# Mutating a minibinder against TrpR YerC/YecD

The target is TrpR YerC/YecD from Oscillospiraceae.

Target sequence: MIDRIKDSNTDKLAAGIVCIRTVEEAYRFLSDLCTISEITEMSKRLTAAEMLREGNTYNEIAEKTHLSTATITRVNRALRYGSDGYSMVLDRIGK

Starting binder sequence: SRREARAEAIKAAQERASEETLEKIDDIFDKYDELLIQNGGELPDEVEDAMEDRLLDEISEAVENQ

Predicted starting complex, target first:
């Protein structure tokens, strides 16, 4: 899965993410790179991943995040059968 | 555990899949995702085990036939 998205441009994006050292730097990069809607959607997906790991139902997650159940099940698929990216990050930030 | 082993097998199958086979795998996932959606993301353990066994079987067959 990771190999399918890799190219010189996505490697540069990944390197940019890796060089971020603080929450302020993360906000600066995301705000320049993304629209507000894009940032909001990504934050909701991360919250959904956290809530899924805690055993919350799709209805509880939809109520909290306002994500569609189709989006929530895609997050669940990534948690269960993806590249472990959600779990890695959530573990590191203490969630 | 058996559930962990199935999850690892599904991950490994996706890594071996061609781009065409990944589209078939996406359709297989969509079918089982619909079952989860209809049940609010929760299934009895025995139903979920059967679902994941079936999911692994279908994905494995798709990769085998590519």
């Amino acid at each position: 899965m990771i190999d399918r998205i890799k190219d010189s441009n996505t490697d540069k994006l990944a390197a940019g993410i890796v060089c971020i050292r603080t929450v302020e730097e993360a906000y600066r990069f995301l705000s320049d790179l993304c629209t507000i809607s894009e940032i909001t959607e990504m934050s909701k997906r991360l919250t959904a991943a956290e809530m899924l790991r805690e055993g919350n139902t799709y209805n509880e997650i939809a109520e909290k995040t306002h994500l569609s159940t189709a989006t929530i099940t895609r997050v669940n698929r990534a948690l269960r059968y993806g590249s472990d990216g959600y779990s890695m990050v959530l573990d590191r930030i203490g969630k | 555990s058996r559930r962990e082993a199935r999850a690892e097998a599904i991950k490994a199958a996706q890594e071996r899949a061609s781009e065409e086979t990944l589209e078939k795998i996406d359709d297989i996932f969509d079918k089982y995702d619909e079952l989860l959606i209809q049940n609010g993301g929760e299934l009895p353990d025995e139903v979920e085990d059967a679902m994941e066994d079936r999911l692994l079987d279908e994905i494995s067959e798709a990769v085998e036939n590519q």

All structures and outcomes here are computed predictions for the binding interface, not measurements.

1. E42V is predicted to make the binder bind the target better. This loop position lies against the target's T57 with either side chain, but valine offers the threonine's methyl group a compact nonpolar neighbour, and probably costs less to shield from water than a carboxylate. Elsewhere, the binder's E19 gains a salt bridge to the target's R4, while L22 loses touch with the target's M1 and I37 with its T69, so the benefit may not be entirely local. The E42V design becomes the parent sequence.

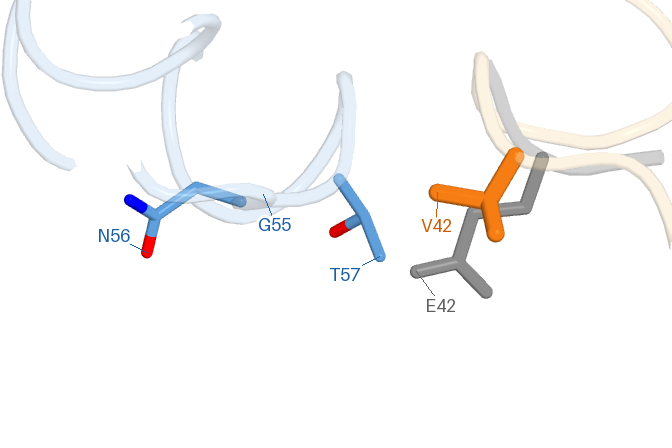
E42V beside the target's G55, N56 and T57, with the old side chain in gray, the new one in orange and target residues in blue. Each close-up shows one of several predicted models, with close polar atoms joined by dashes; a bond that most other predictions lack is treated as absent in the text.

2. According to the structural model, F29Y+G40Y greatly decreases binding. In helix 2, Y29 rests against the target's R77 and Y81 as phenylalanine did. In the loop, Y40 keeps the backbone hydrogen bond to the target's Y58 and adds contact with N59. The binder's L22 regains the target's M1, but the E19 salt bridge disappears and I37 leaves the target's Y58. A poorly accommodated hydroxyl at 29 or a bulky ring at 40 could be responsible, and this candidate cannot distinguish them. Both mutations are dropped.

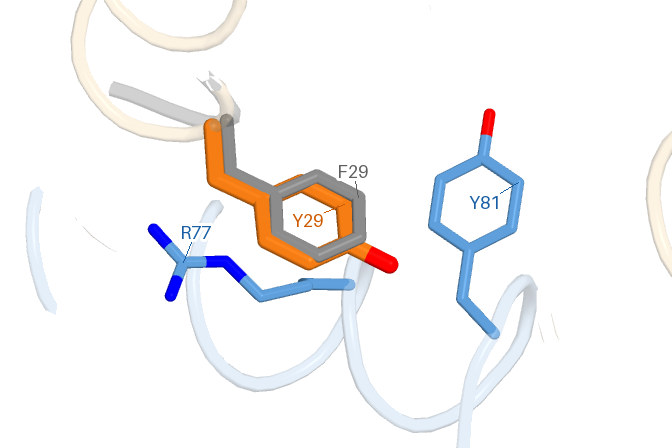
F29Y with the target's R77 and Y81.

3. L55M, compared with the parent sequence, is predicted to reduce affinity. Both side chains reach from helix 3 to the target's Y81, so the contacts alone do not explain the loss. Branched leucine may simply fit the ring better than methionine, which has more flexibility to give up on binding. L55 stays.

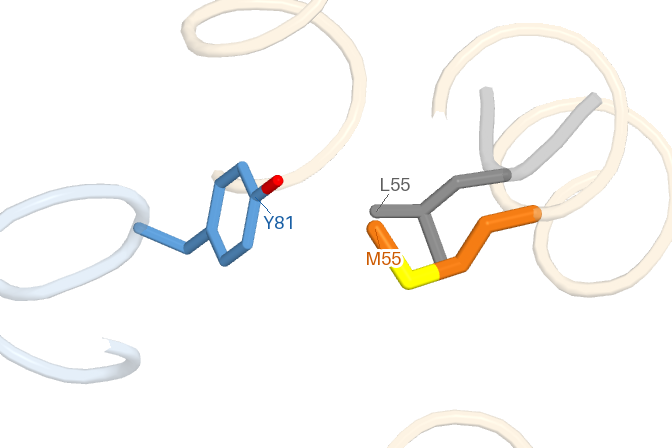
L55M next to the target's Y81.

4. With R3K built in, the binder is expected to hold the target about as tightly as before. Lysine, like arginine, puts a positive charge from helix 1 near the target's R80, so the electrostatics presumably change little. The binder's A7 slips away from the target's Y81 without evident cost. The parent sequence keeps R3.

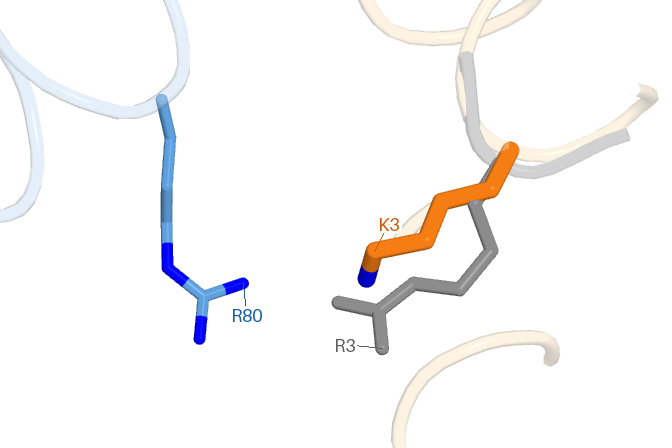
R3K near the target's R80.

5. L36Q makes the binder bind worse in the prediction. Glutamine still reaches from helix 2 to the target's Y58, but it presents a polar amide where leucine presented hydrocarbon. With no new hydrogen bond to the target to repay the loss of water, it is probably a poorer neighbour for the ring. L36 is retained.

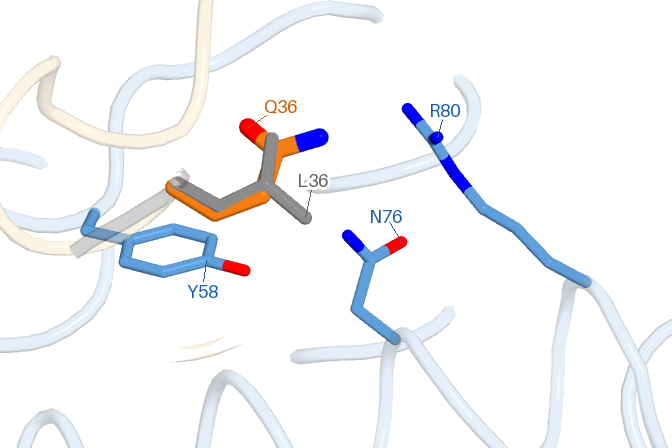
L36Q among the target's Y58, N76 and R80.

6. In the model, G41E+M51I sharply decreases binding. The complex no longer settles into a reliable arrangement, so there are no new contacts to interpret. In the parent sequence, G41 in the loop only grazes the target's Y58, and M51 in helix 3 only grazes its R80. Either could matter for the binder's own shape: glycine permits turns that other residues resist, and a β-branched isoleucine can disturb the packing of a helix. Neither mutation is kept.

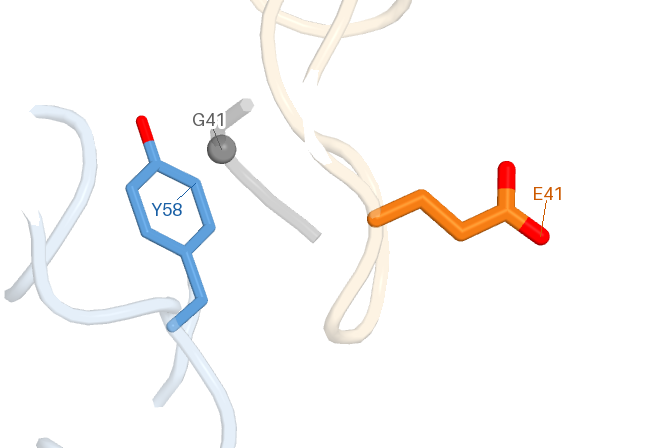
G41E near the target's Y58, with the variant laid onto the parent sequence's pose.

7. Relative to the parent sequence, R3W is predicted to lower affinity. It removes the binder's positive charge near the target's R80, which looks attractive on paper, but the tryptophan finds no stable contact with the target. The interface does not explain the loss. Since lysine is tolerated here, this part of helix 1 may favor a flexible, water-loving side chain. R3 remains.

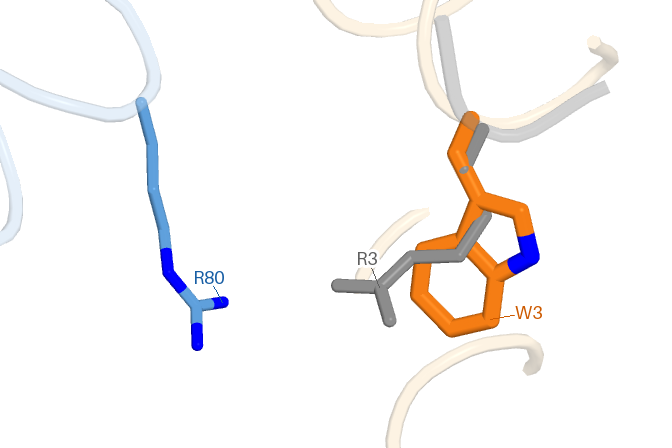
R3W with the target's R80.

8. If A7N is introduced, the target is expected to find the binder a looser partner. Asparagine touches the target's Y81 just as alanine does, but makes no hydrogen bond to it. A plausible reading is that a small nonpolar group suits this spot, and asparagine's weaker preference for helices may add to the cost. The parent sequence keeps A7.

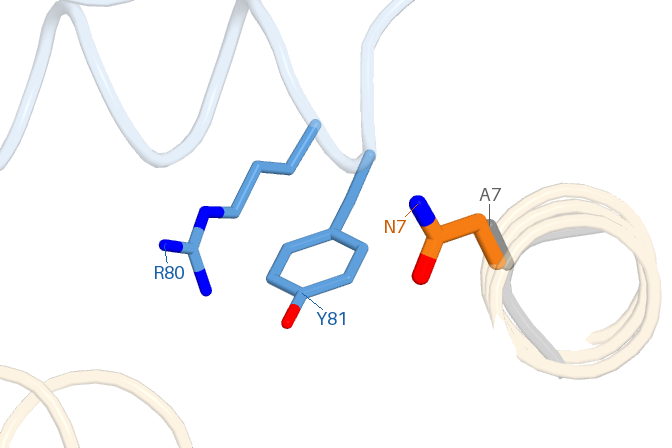
A7N beside the target's R80 and Y81.

9. R2P+D33E is predicted to make the binder bind better. Position 2 has no lasting contact with the target before or after, though proline is often comfortable at the start of a helix. In helix 2, E33 preserves both the contact with the target's T73 and the salt bridge to R77, while the binder's I37 shifts from the target's T73 to T69. The longer acid may reach its partner with less strain, but the two mutations cannot be credited separately. Both enter the parent sequence.

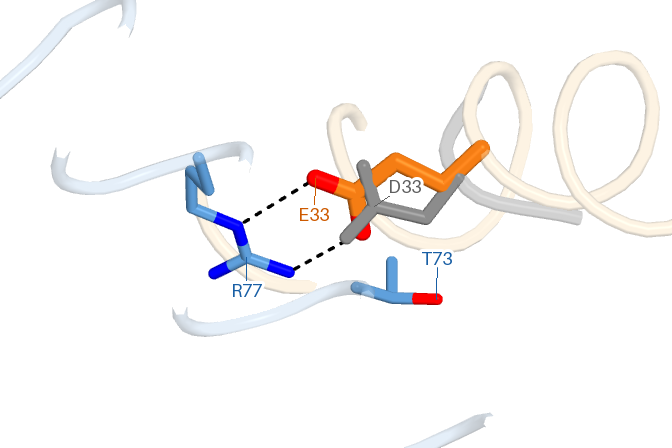
D33E with the target's T73 and R77.

10. The structural model has G40N+E48F increasing binding. Glycine at 40 offered only a backbone hydrogen bond to the target's Y58. Asparagine keeps that bond, nestles against T57 and N59, and adds hydrogen bonds to T57 and to the backbone of Y58 and N59. In helix 3, F48 trades a salt bridge with the target's R80 for packing against it, a reasonable exchange because arginine associates well with aromatic rings. The binder's E52 also comes to lie against the target's Y81. Either mutation could supply the gain, and both are carried forward.

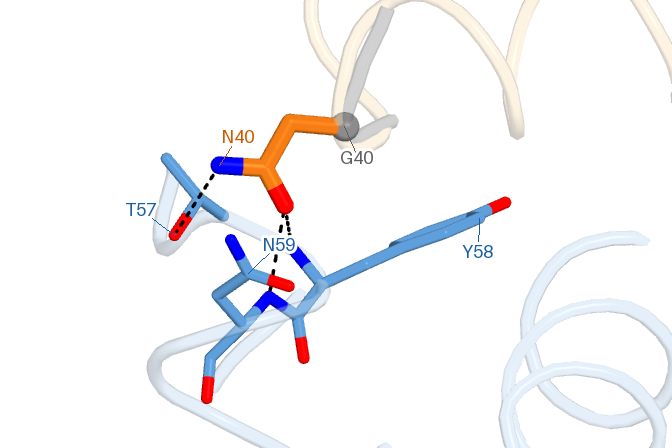
G40N alongside the target's T57, Y58 and N59.

11. I37R, set against the new parent sequence, is predicted to reduce affinity. Isoleucine, in helix 2, touches the target's T69, whereas arginine spreads across Y58, T69 and T73 and hydrogen-bonds to T73. The binder's N40 also gains a hydrogen bond to the target's N59, but D26 loses its salt bridge to the target's R74. That loss, or the cost of confining a charged, flexible side chain, may outweigh the broader contact. I37 stays.

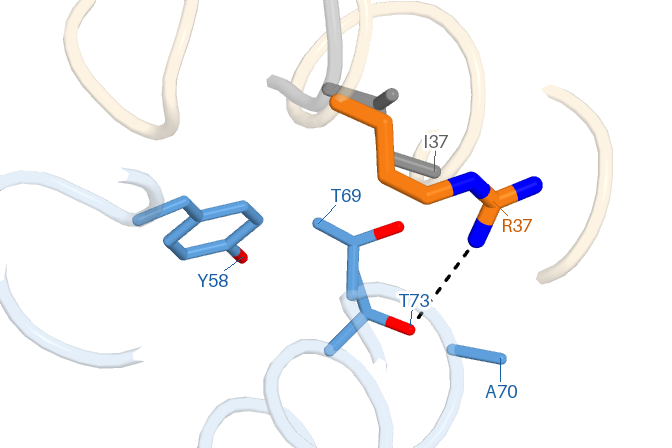
I37R among the target's Y58, T69, A70 and T73.

12. With I10M+I37N, the binder is expected to be a much looser partner. M10 in helix 1 still meets the target's Y81, while N37 touches Y58 instead of T69. The binder's V42 comes off the target's T57 and L55 comes off Y81, and moving the binder's E8 away from the like-charged D84 of the target evidently does not compensate. The result fits a preference for a nonpolar residue at 37, as with arginine, although M10 may share the blame. Both are discarded.

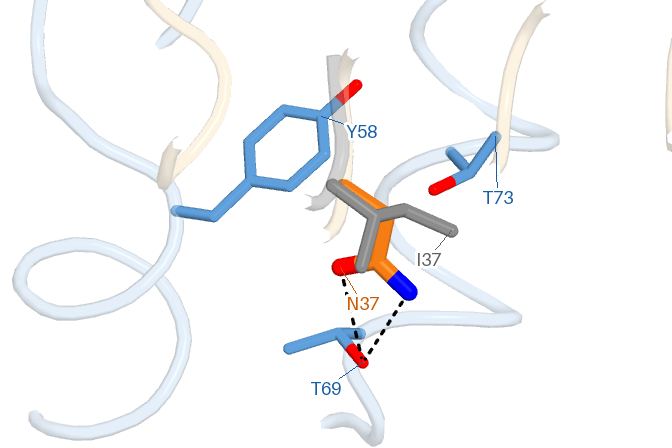
I37N with the target's Y58, T69 and T73.

13. K11H+N40D leaves the binder binding about as well in the prediction. In helix 1, histidine gives up lysine's salt bridge to the target's D84, stays against Y81 and hydrogen-bonds to the backbone of Y81 and G82. The binder's E8 also moves away from the target's D84. Aspartate at 40 reproduces asparagine's interactions and adds a hydrogen bond to N59. Both may be fair substitutes, or a gain at one may cancel a loss at the other. The parent sequence is unchanged.

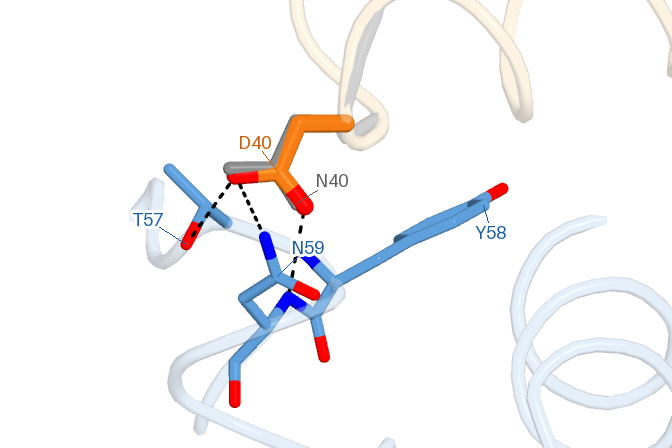
N40D beside the target's T57, Y58 and N59.

14. According to the model, A7V+F29Q decreases binding. V7 remains against the target's Y81, but Q29 touches only R77, where phenylalanine spanned R77 and Y81. The binder's D26 loses its salt bridge to the target's R74, E52 gains one to R80, I37 moves from T69 to T73, and E8 draws away from D84. Removing an aromatic neighbour of Y81 is a plausible cause, but valine could also be too bulky at 7. Neither is adopted.

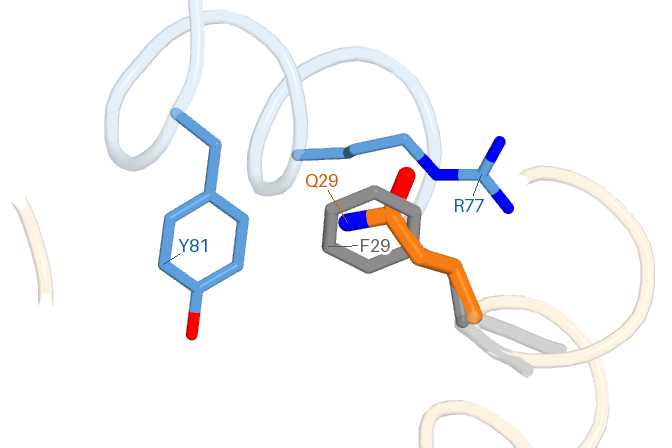
F29Q with the target's R77 and Y81.

15. E34Q is predicted to preserve roughly the affinity of the parent sequence. Neither side chain at this helix 2 position engages the target consistently, so it makes sense that removing the charge matters little. E34 is kept.

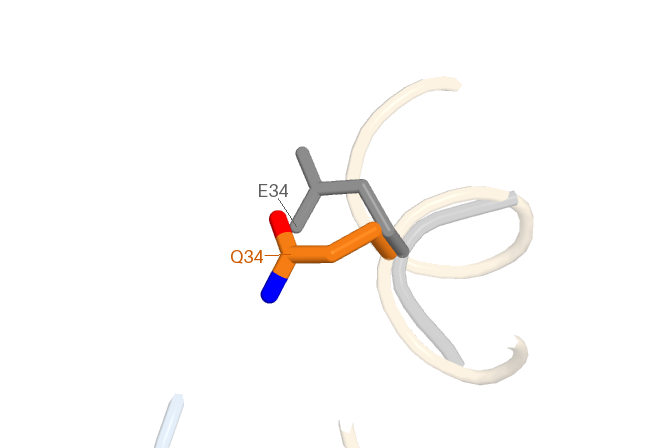
E34Q, with no target residue close enough to be drawn.

16. If E33D+G41V is engineered in, the target is expected to find the binder a far looser partner. In the parent sequence, E33 engages the target's T73 and R77 and G41 just brushes Y58, but this candidate yields no trustworthy pose. Aspartate at 33 supported a bound complex in earlier designs, whereas both candidates that replace G41 lose it. Suspicion therefore falls on the glycine's role in the loop, although it is never mutated alone. Both mutations are dropped.

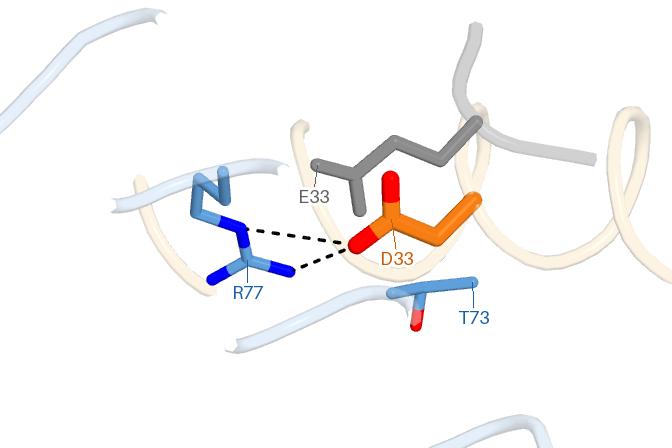
E33D with the target's T73 and R77.

17. D30E is predicted to make little difference to binding. Aspartate in helix 2 forms a salt bridge with the target's R77, which the longer glutamate only skims, and the binder's I37 picks up contact with the target's Y58. With D26 and E33 also pairing with R77, this particular bridge may be dispensable. D30 stays.

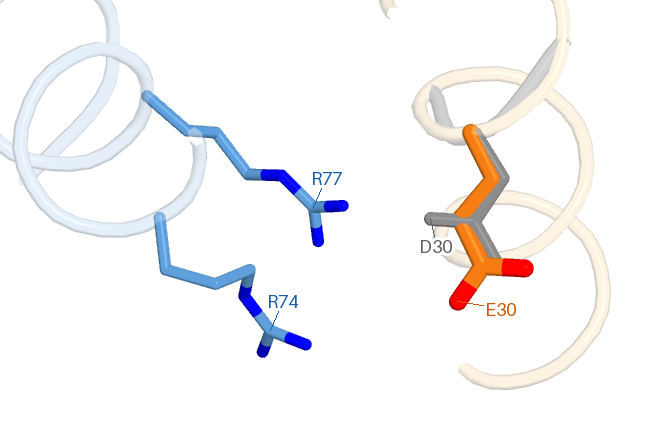
D30E near the target's R74 and R77.

The best design overall is candidate 10, which carries R2P+D33E+G40N+E42V+E48F. It is predicted to bind far better than the starting binder, with a confidently modelled interface.

Final binder sequence: SPREARAEAIKAAQERASEETLEKIDDIFDKYEELLIQNNGVLPDEVFDAMEDRLLDEISEAVENQ

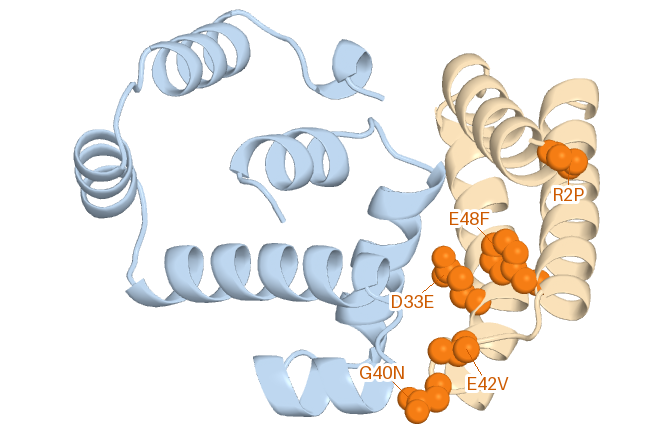
The whole final complex, with the target in pale blue, the binder in pale orange and the side chains that differ from the start as orange spheres.

The predictions favor a binder that surrounds the target's Y81 with well-fitted nonpolar side chains: a small A7, branched I10 and L55, and an aromatic F29 that also covers R77. The binder's K11, Q14 and E52 add polar interactions around this patch, and Q14, E15 and A17 hold the target's R4 through backbone hydrogen bonds. The target's R74 and R77 call for acids on helix 2, chiefly D26 and E33, with more latitude at 30. Its R80 accepts an aromatic partner in F48.

Along the target's T57 to N59, the models favor a short hydrogen-bonding side chain at binder position 40, asparagine or perhaps aspartate, and valine at 42. They also favor keeping the binder's L36 and I37 nonpolar, near the target's Y58 and T69. The changes to avoid are polar residues at 7, 36 or 37, methionine at 55 and tryptophan at 3. Replacing F29 or G41 also looks risky, though that evidence comes only from paired mutations.